The starting design is a 70-residue minibinder that sits against a mostly helical patch of a bacterial chorismate mutase, making contact through its strands, one helix and some loop residues.

Target sequence: MNIRAIRGATTCLSNTSDAIESAVQELVSELVNQNKLKAKQIISVTFSVTNDLNACFPAAMARKQHGWEEVALLDCQQMYVKGDLANCIRILAIVNLPEDQMPRHTYLGEASMLRPDRSV

Starting binder: DEIMTKAELKAFIKEYGNGKQLAYLDDAEDDEDYVLSFYYRKDGKRYLAYAYYDKDTGKFDVEITNLDKK

Backbone model:
Amino acid sequence: MNIRAIRGATTCLSNTSDAIESAVQELVSELVNQNKLKAKQIISVTFSVTNDLNACFPAAMARKQHGWEEVALLDCQQMYVKGDLANCIRILAIVNLPEDQMPRHTYLGEASMLRPDRSV
Amino acid sequence: DEIMTKAELKAFIKEYGNGKQLAYLDDAEDDEDYVLSFYYRKDGKRYLAYAYYDKDTGKFDVEITNLDKK
Repeated sequence: MNIRAIRGATTCLSNTSDAIESAVQELVSELVNQNKLKAKQIISVTFSVTNDLNACFPAAMARKQHGWEEVALLDCQQMYVKGDLANCIRILAIVNLPEDQMPRHTYLGEASMLRPDRSV
Repeated sequence: DEIMTKAELKAFIKEYGNGKQLAYLDDAEDDEDYVLSFYYRKDGKRYLAYAYYDKDTGKFDVEITNLDKK
């Protein structure tokens, strides 16, 4: 097992708790599936949100995932940059992966435009 | 909450999930430690499904959480 970082992002349909939870659950589930993650492999997960999303805490939504009750979760405010993608939820997961498994980064919704260009 | 054969889980995903989740399930035959998570809607309510393969039974344990209940 090696420590790896997994990045991802999605966009949210509106600034409501329902829309934010739907976006968070879909993003987390896809990250789990793409990387075959069990909750015990997850060291920490950090979310950031753009200024236009403030109806609920993404970390509180992610904690509802099976086995995530003890996962270290943090919510952050995304730094404002003029022209950046709106209604965006970003995730950074620090996890343990098997030595022969490459991390799979997860980009959904309009955030799929961030895939290769955000690799740094 | 539920115990499903692979065929039953595949049918469940065909009804409520999508093709990505079906592809992840098809990979499960070679990985006994695999998990599958997906978000879905049913009858106007939101659910989170978490499935893992139990090699002792040869079936999937599927936990379903209703996200619209407290």

The binder's second helix puts K20 and Y24 against target E30. Its second strand crosses the site, with S37 hydrogen bonding to target S29, N33 and Q65. Binder D31 and D33 pair with target K36 and K38, and binder R46 with target D18 and E21. All structures here are computer models, and every effect on binding is predicted from them, not measured.

The first mutant combines D33R, F38G and R46M. Binder D33 and R46 make the salt bridges just described, while F38 grazes target S29. This variant is predicted to bind far more weakly than the parent sequence and is dropped. It has no reliable pose, so its contacts are unknown. Arginine may repel target K38, and glycine may loosen the strand, but the effects can't be separated.

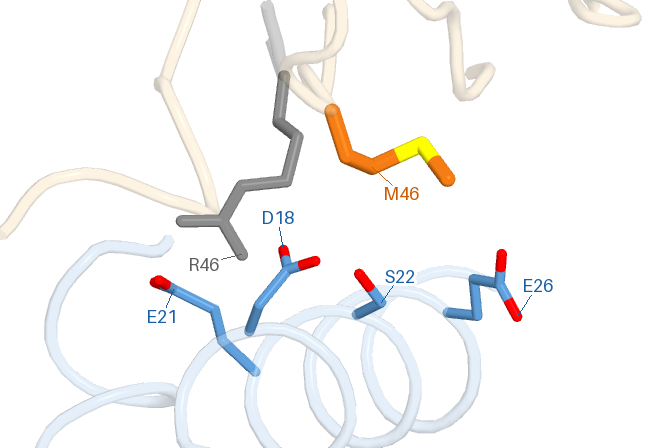
R46M overlaid on the parent's pose, with the old side chain gray, the new one orange, and target D18, E21, S22 and E26 blue. Each close-up shows one of several predicted models, with close polar atoms joined by dashes; only those that persist from model to model count as bonds in the text.

Next is E63Y on the fourth strand, where glutamate rests against target H66 and hydrogen bonds to it. With E63Y, the modelled binder holds the target more firmly, so the edit joins the parent sequence. Tyrosine keeps the packing without the hydrogen bond, and its ring may simply suit the histidine.

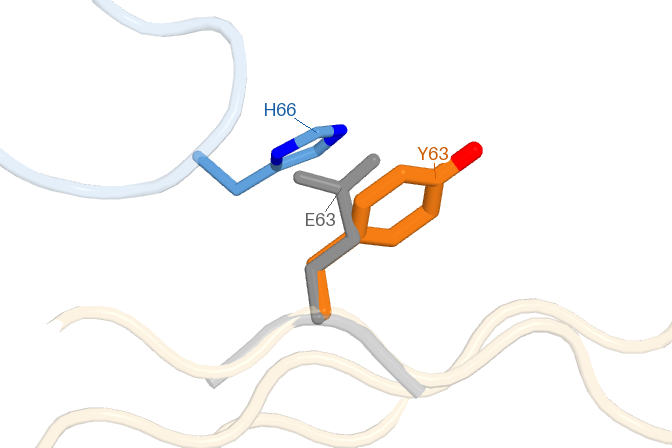
E63Y beside target H66.

K20R changes the helix lysine that lies against target E30 in a salt bridge. In silico, it should raise affinity, and it is kept. Arginine makes the same kinds of contact, though its broad guanidinium group may engage the carboxylate better.

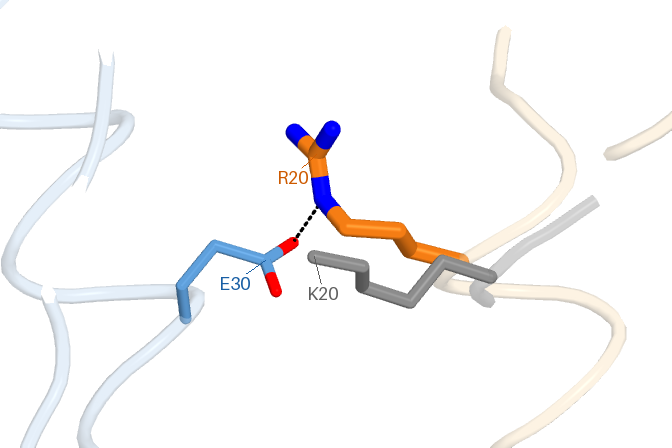
K20R beside target E30.

R20K, L36F and Y63T together change residues that touch target E30, N33 and H66, respectively. The mutant is computed to be a far weaker binder and is discarded. Its pose shifts, K20 and T63 have no stable partners, and F36 only brushes target N33. Disturbing several points at once probably unseats it.

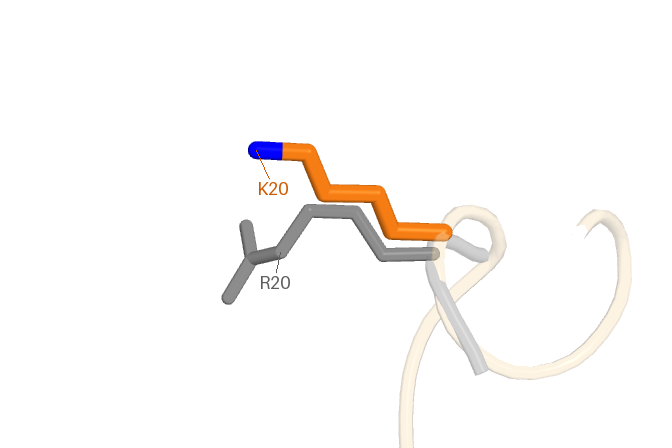
R20K, with the parent overlaid on the new pose and no target residue near enough to draw.

R46K replaces the third-strand arginine that pairs with target D18 and E21 and hydrogen bonds to the D18 backbone. The binder is predicted to hold the target about as firmly, so R46 stays. Lysine loses the backbone bond but keeps the salt bridges, which seems to be enough.

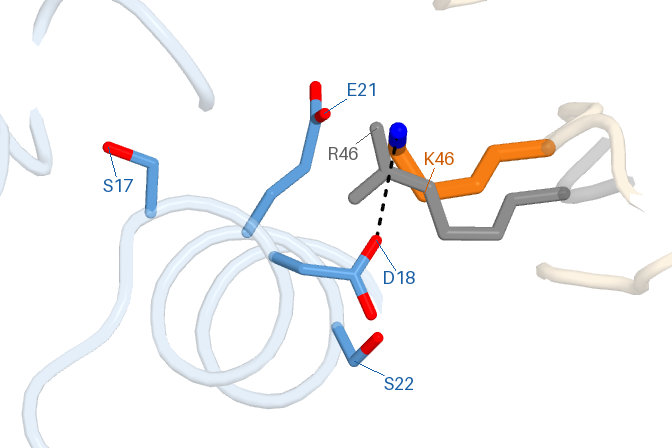
R46K among target S17, D18, E21 and S22.

Y34F removes the hydroxyl from a loop residue that only skims target K38. By computation it should raise affinity, and it is carried forward. F34 has no lasting contact itself, but binder V35 gains packing against target K36 and K38, and binder D31 regains its bridge to K36. Contacts from binder L36 and R41 to target N33 and S22 fade. The benefit may come from the loop settling differently.

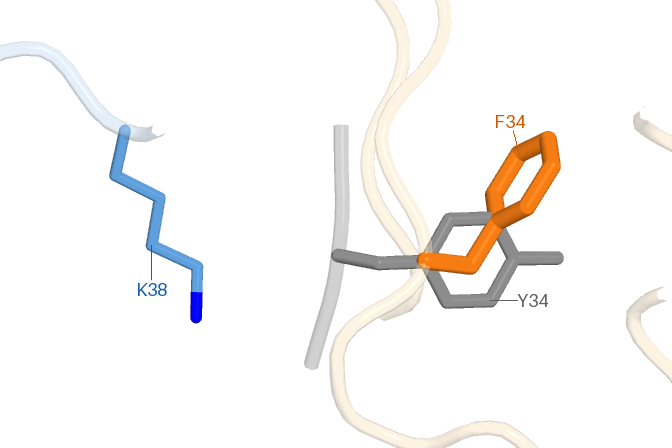
Y34F near target K38.

G17S alters a loop glycine with no regular target contact. The variant is predicted to be weaker than the parent sequence and is set aside. Serine doesn't engage the target either, and binder R41 regains a hydrogen bond to target S22, so the contacts don't explain the loss. Perhaps the loop needs glycine's backbone freedom.

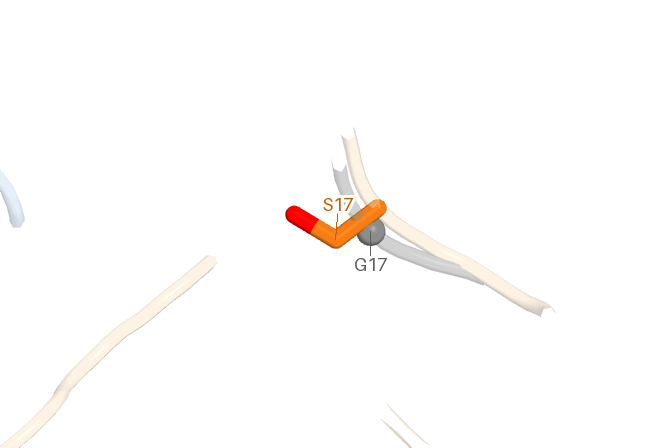
G17S, with no target residue close enough to show.

V35D, S37K and Y39K all fall on the second strand. V35 lies against target K36 and K38, S37 bonds to target S29, N33 and Q65, and Y39 covers target S22, Q25 and E26. With these edits, the modelled binder holds on far less firmly, and none is kept. No dependable pose emerges. Charges may be costly along this close-fitting strand, particularly a long lysine in a serine's space.

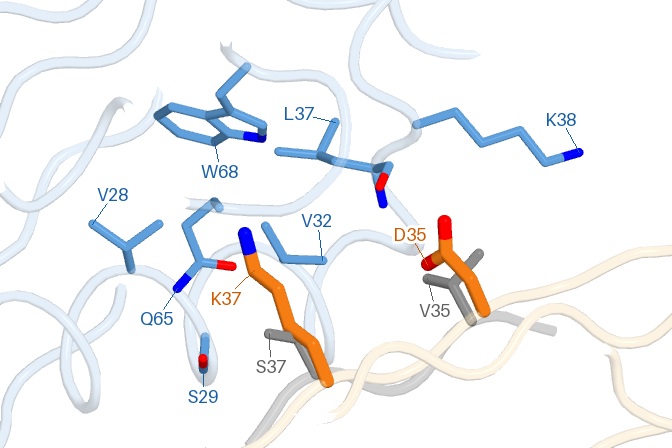
S37K and V35D overlaid on the parent's pose, with target V28, S29, V32, L37, K38, Q65 and W68.

D26E lengthens an acidic residue on the second helix that has no stable target partner. In silico, it should leave affinity about the same, and D26 is retained. Glutamate also stays off the target, so little change is unsurprising.

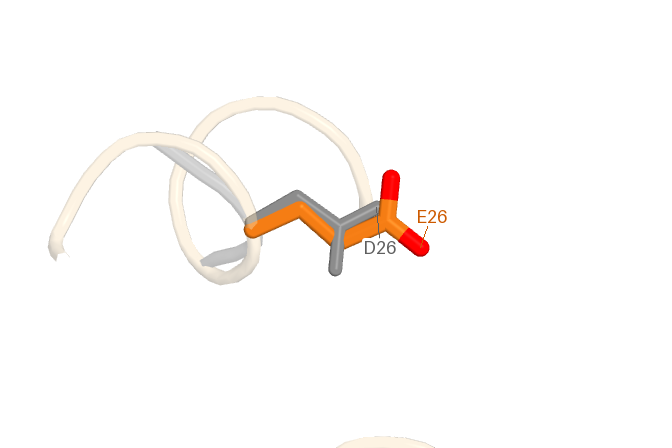
D26E, with no target residue in drawing range.

Y63F takes the hydroxyl off the ring lying against target H66. Predicted binding is essentially no different from the parent sequence, which keeps Y63. Phenylalanine packs against the same histidine, suggesting that the hydroxyl adds little.

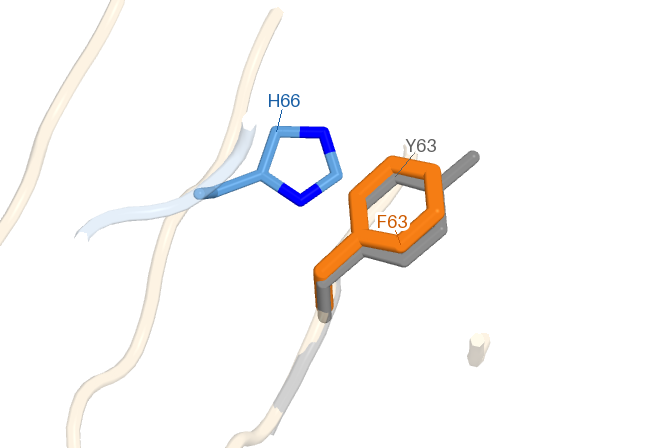
Y63F beside target H66.

L36V, F38V and L67T shrink two strand residues that lightly touch target N33 and S29, and a loop leucine resting on target K64. The binder is expected to hold the target less firmly, so the set is dropped. V36 still grazes the target, V38 loses touch, and T67 makes a backbone hydrogen bond to target K64. Binder D33 and F34 gain packing, but D31 and V35 lose their hold on the target's lysines, which may be the greater cost.

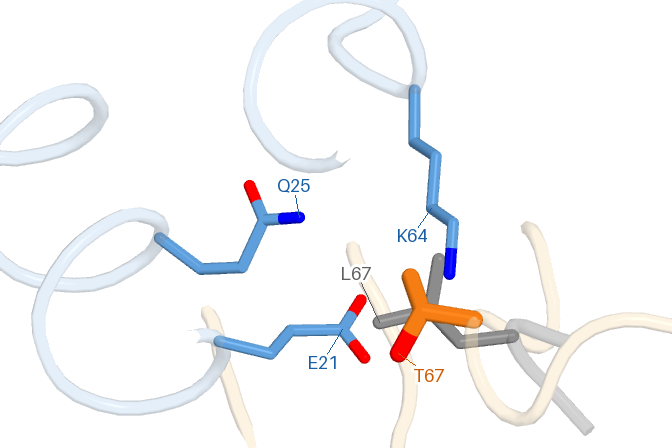
L67T near target E21, Q25 and K64.

Another mutant carries D33H, F38L and Y50F. In the parent sequence, D33 and F38 just reach target K36 and S29, while Y50 on the third strand leans on target H66. In silico, these edits should lower affinity sharply, and they are discarded. Without a trustworthy pose, the contacts offer no explanation, and no single edit can be blamed.

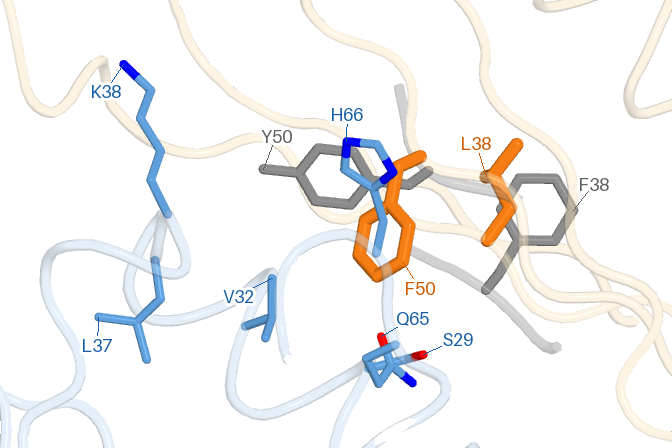
Y50F and F38L overlaid on the parent's pose, with target S29, V32, L37, K38, Q65 and H66.

V35Q changes only the valine tucked against target K36 and K38. This variant is predicted to be a far weaker binder, so valine stays. Glutamine still contacts target K38 and hydrogen bonds to the target L37 backbone, but its packing with K36 goes, as does binder D31's salt bridge. A longer polar side chain seems to fit this spot poorly.

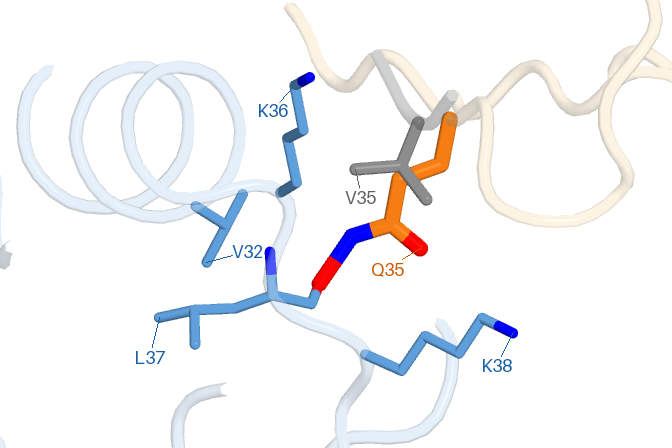
V35Q among target V32, K36, L37 and K38.

Y24F, R41W and R46M each remove a polar interaction: Y24's hydrogen bond to target E30, R41's bridge to target D18, and R46's pairing with target D18 and E21. The modelled binder holds the target about as firmly, and the parent sequence stands. F24 still packs against target E30, N33 and Q34, W41 makes only glancing contact, and M46 lies on target E21 and S22. New packing, plus removal of R46's positive charge near target K64, may offset the losses.

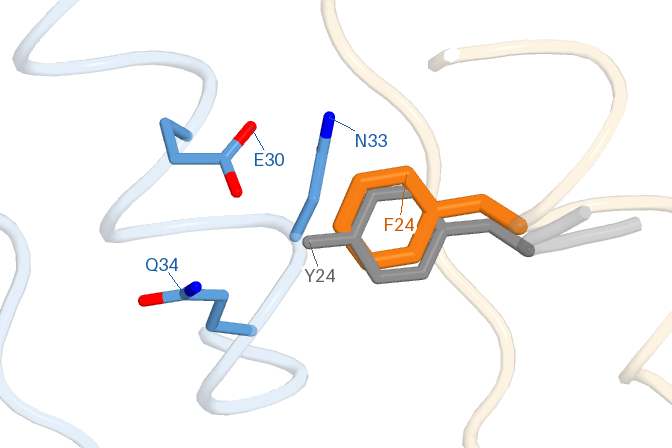
Y24F against target E30, N33 and Q34.

Y39P, Y52E and K70R come as a set. Y39 covers target S22, Q25 and E26, while Y52 on the third strand and the terminal K70 have no persistent contacts. In silico, the set should raise affinity, and all three edits enter the parent sequence. P39 still meets target Q25 and E26, E52 brushes target K38, and R70 rests on target K64. Binder L67 adds packing with target Q25 and a backbone bond to K64, although binder R41 loses its salt bridge. A better-seated tail may be the reason, but no edit is tested alone.

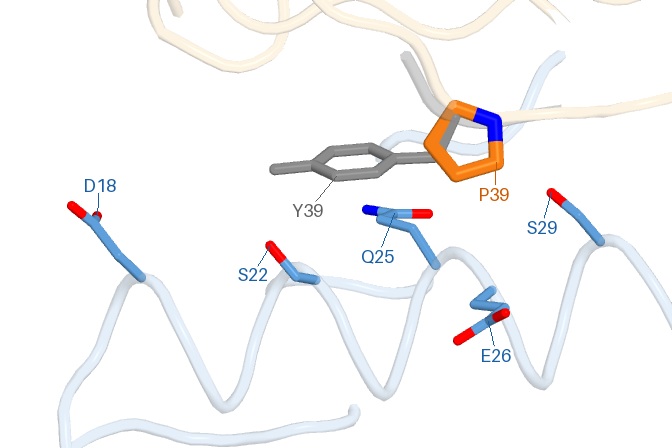
Y39P with target D18, S22, Q25, E26 and S29.

Y63D swaps the ring on target H66 for a short acid. The variant is computed to bind much like the parent sequence, so Y63 remains. Aspartate packs against that histidine and hydrogen bonds to it, and binder E52 gains a bridge to target K38. These may make up for the ring, which is evidently dispensable in this background.

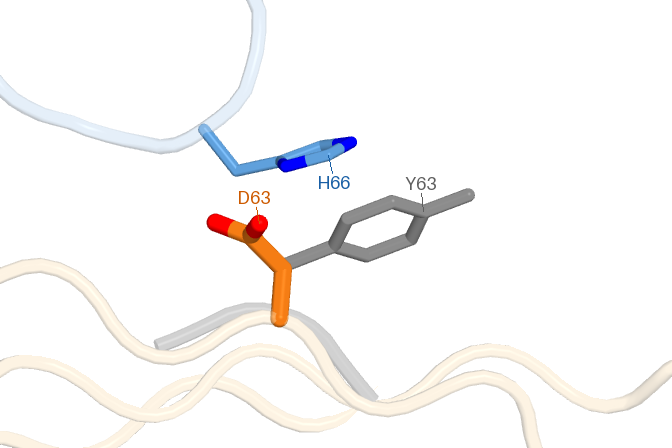
Y63D beside target H66.

E2I edits a first-strand residue with no settled target contact. The binder is predicted to hold on just as firmly, and E2 is kept. Isoleucine finds no partner either, consistent with a position outside the interface.

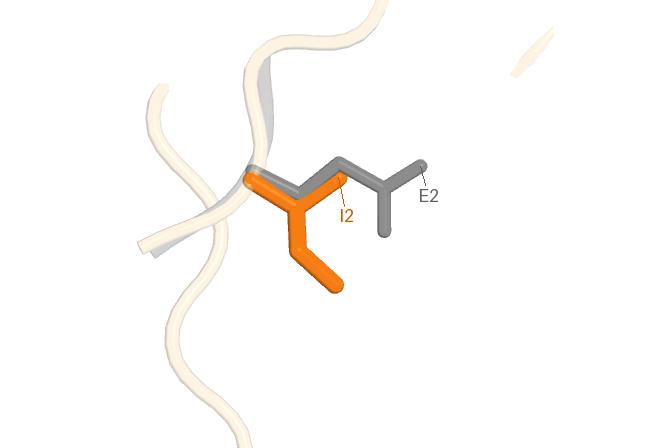
E2I, with no target residue near enough to appear.

V35T puts a hydroxyl in place of one methyl on the valine against target K36 and K38. In silico, it should lower affinity, so it is not adopted. Threonine keeps that packing, and also touches target L37 and hydrogen bonds to its backbone. The new bond may not repay the cost of stripping water from the hydroxyl.

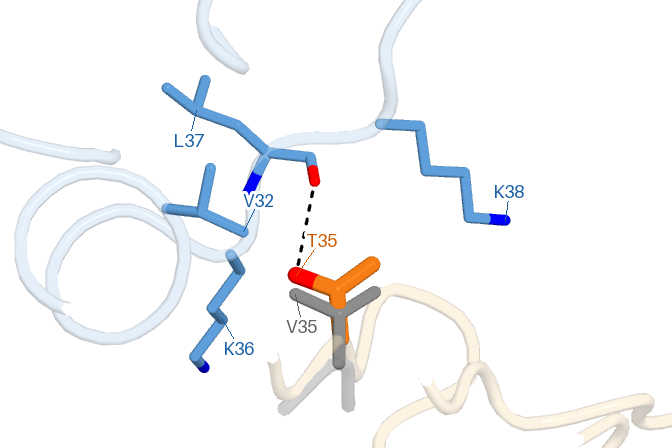
V35T among target V32, K36, L37 and K38.

The best design overall carries K20R, Y34F, Y39P, Y52E, E63Y and K70R. It is predicted to bind far better than the start, with a confidently modelled interface.

Final binder: DEIMTKAELKAFIKEYGNGRQLAYLDDAEDDEDFVLSFPYRKDGKRYLAYAEYDKDTGKFDVYITNLDKR

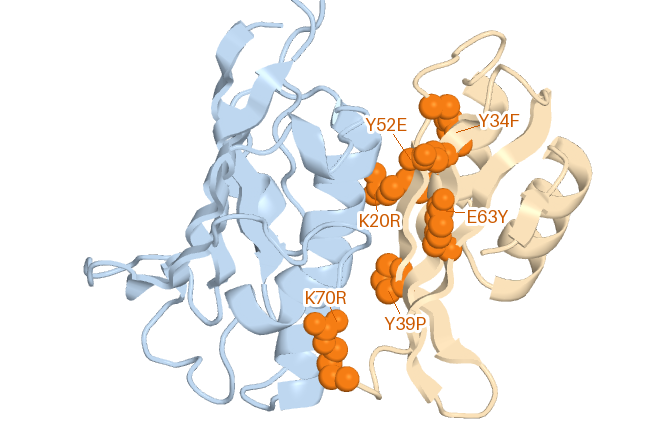
The final complex, with the target pale blue, the binder pale orange and the changed side chains as orange spheres.

For this target, the predictions favor a compact nonpolar residue at binder position 35, with valine against target K36 and K38 and binder D31 pairing with K36. They prefer arginine to lysine at position 20, facing target E30 alongside an aromatic ring at 24, and phenylalanine to tyrosine at 34. Binder S37 supplies central hydrogen bonds, though it is never varied alone. Target H66 is met by binder Y50 and position 63, where tyrosine beats glutamate but phenylalanine and aspartate each match tyrosine. Binder P39, E52 and R70 are favored as a group, with L67 and R70 against target K64. Position 46, by the target's acidic D18 and E21, accepts arginine, lysine or, in one combination, methionine.

The predictions argue against polar replacements for binder V35, even ones that add a hydrogen bond, and against serine at G17 or several new charges along the second strand. Treat binder F38 cautiously too: every mutant that changes it fares worse in the models, although always in company with other edits.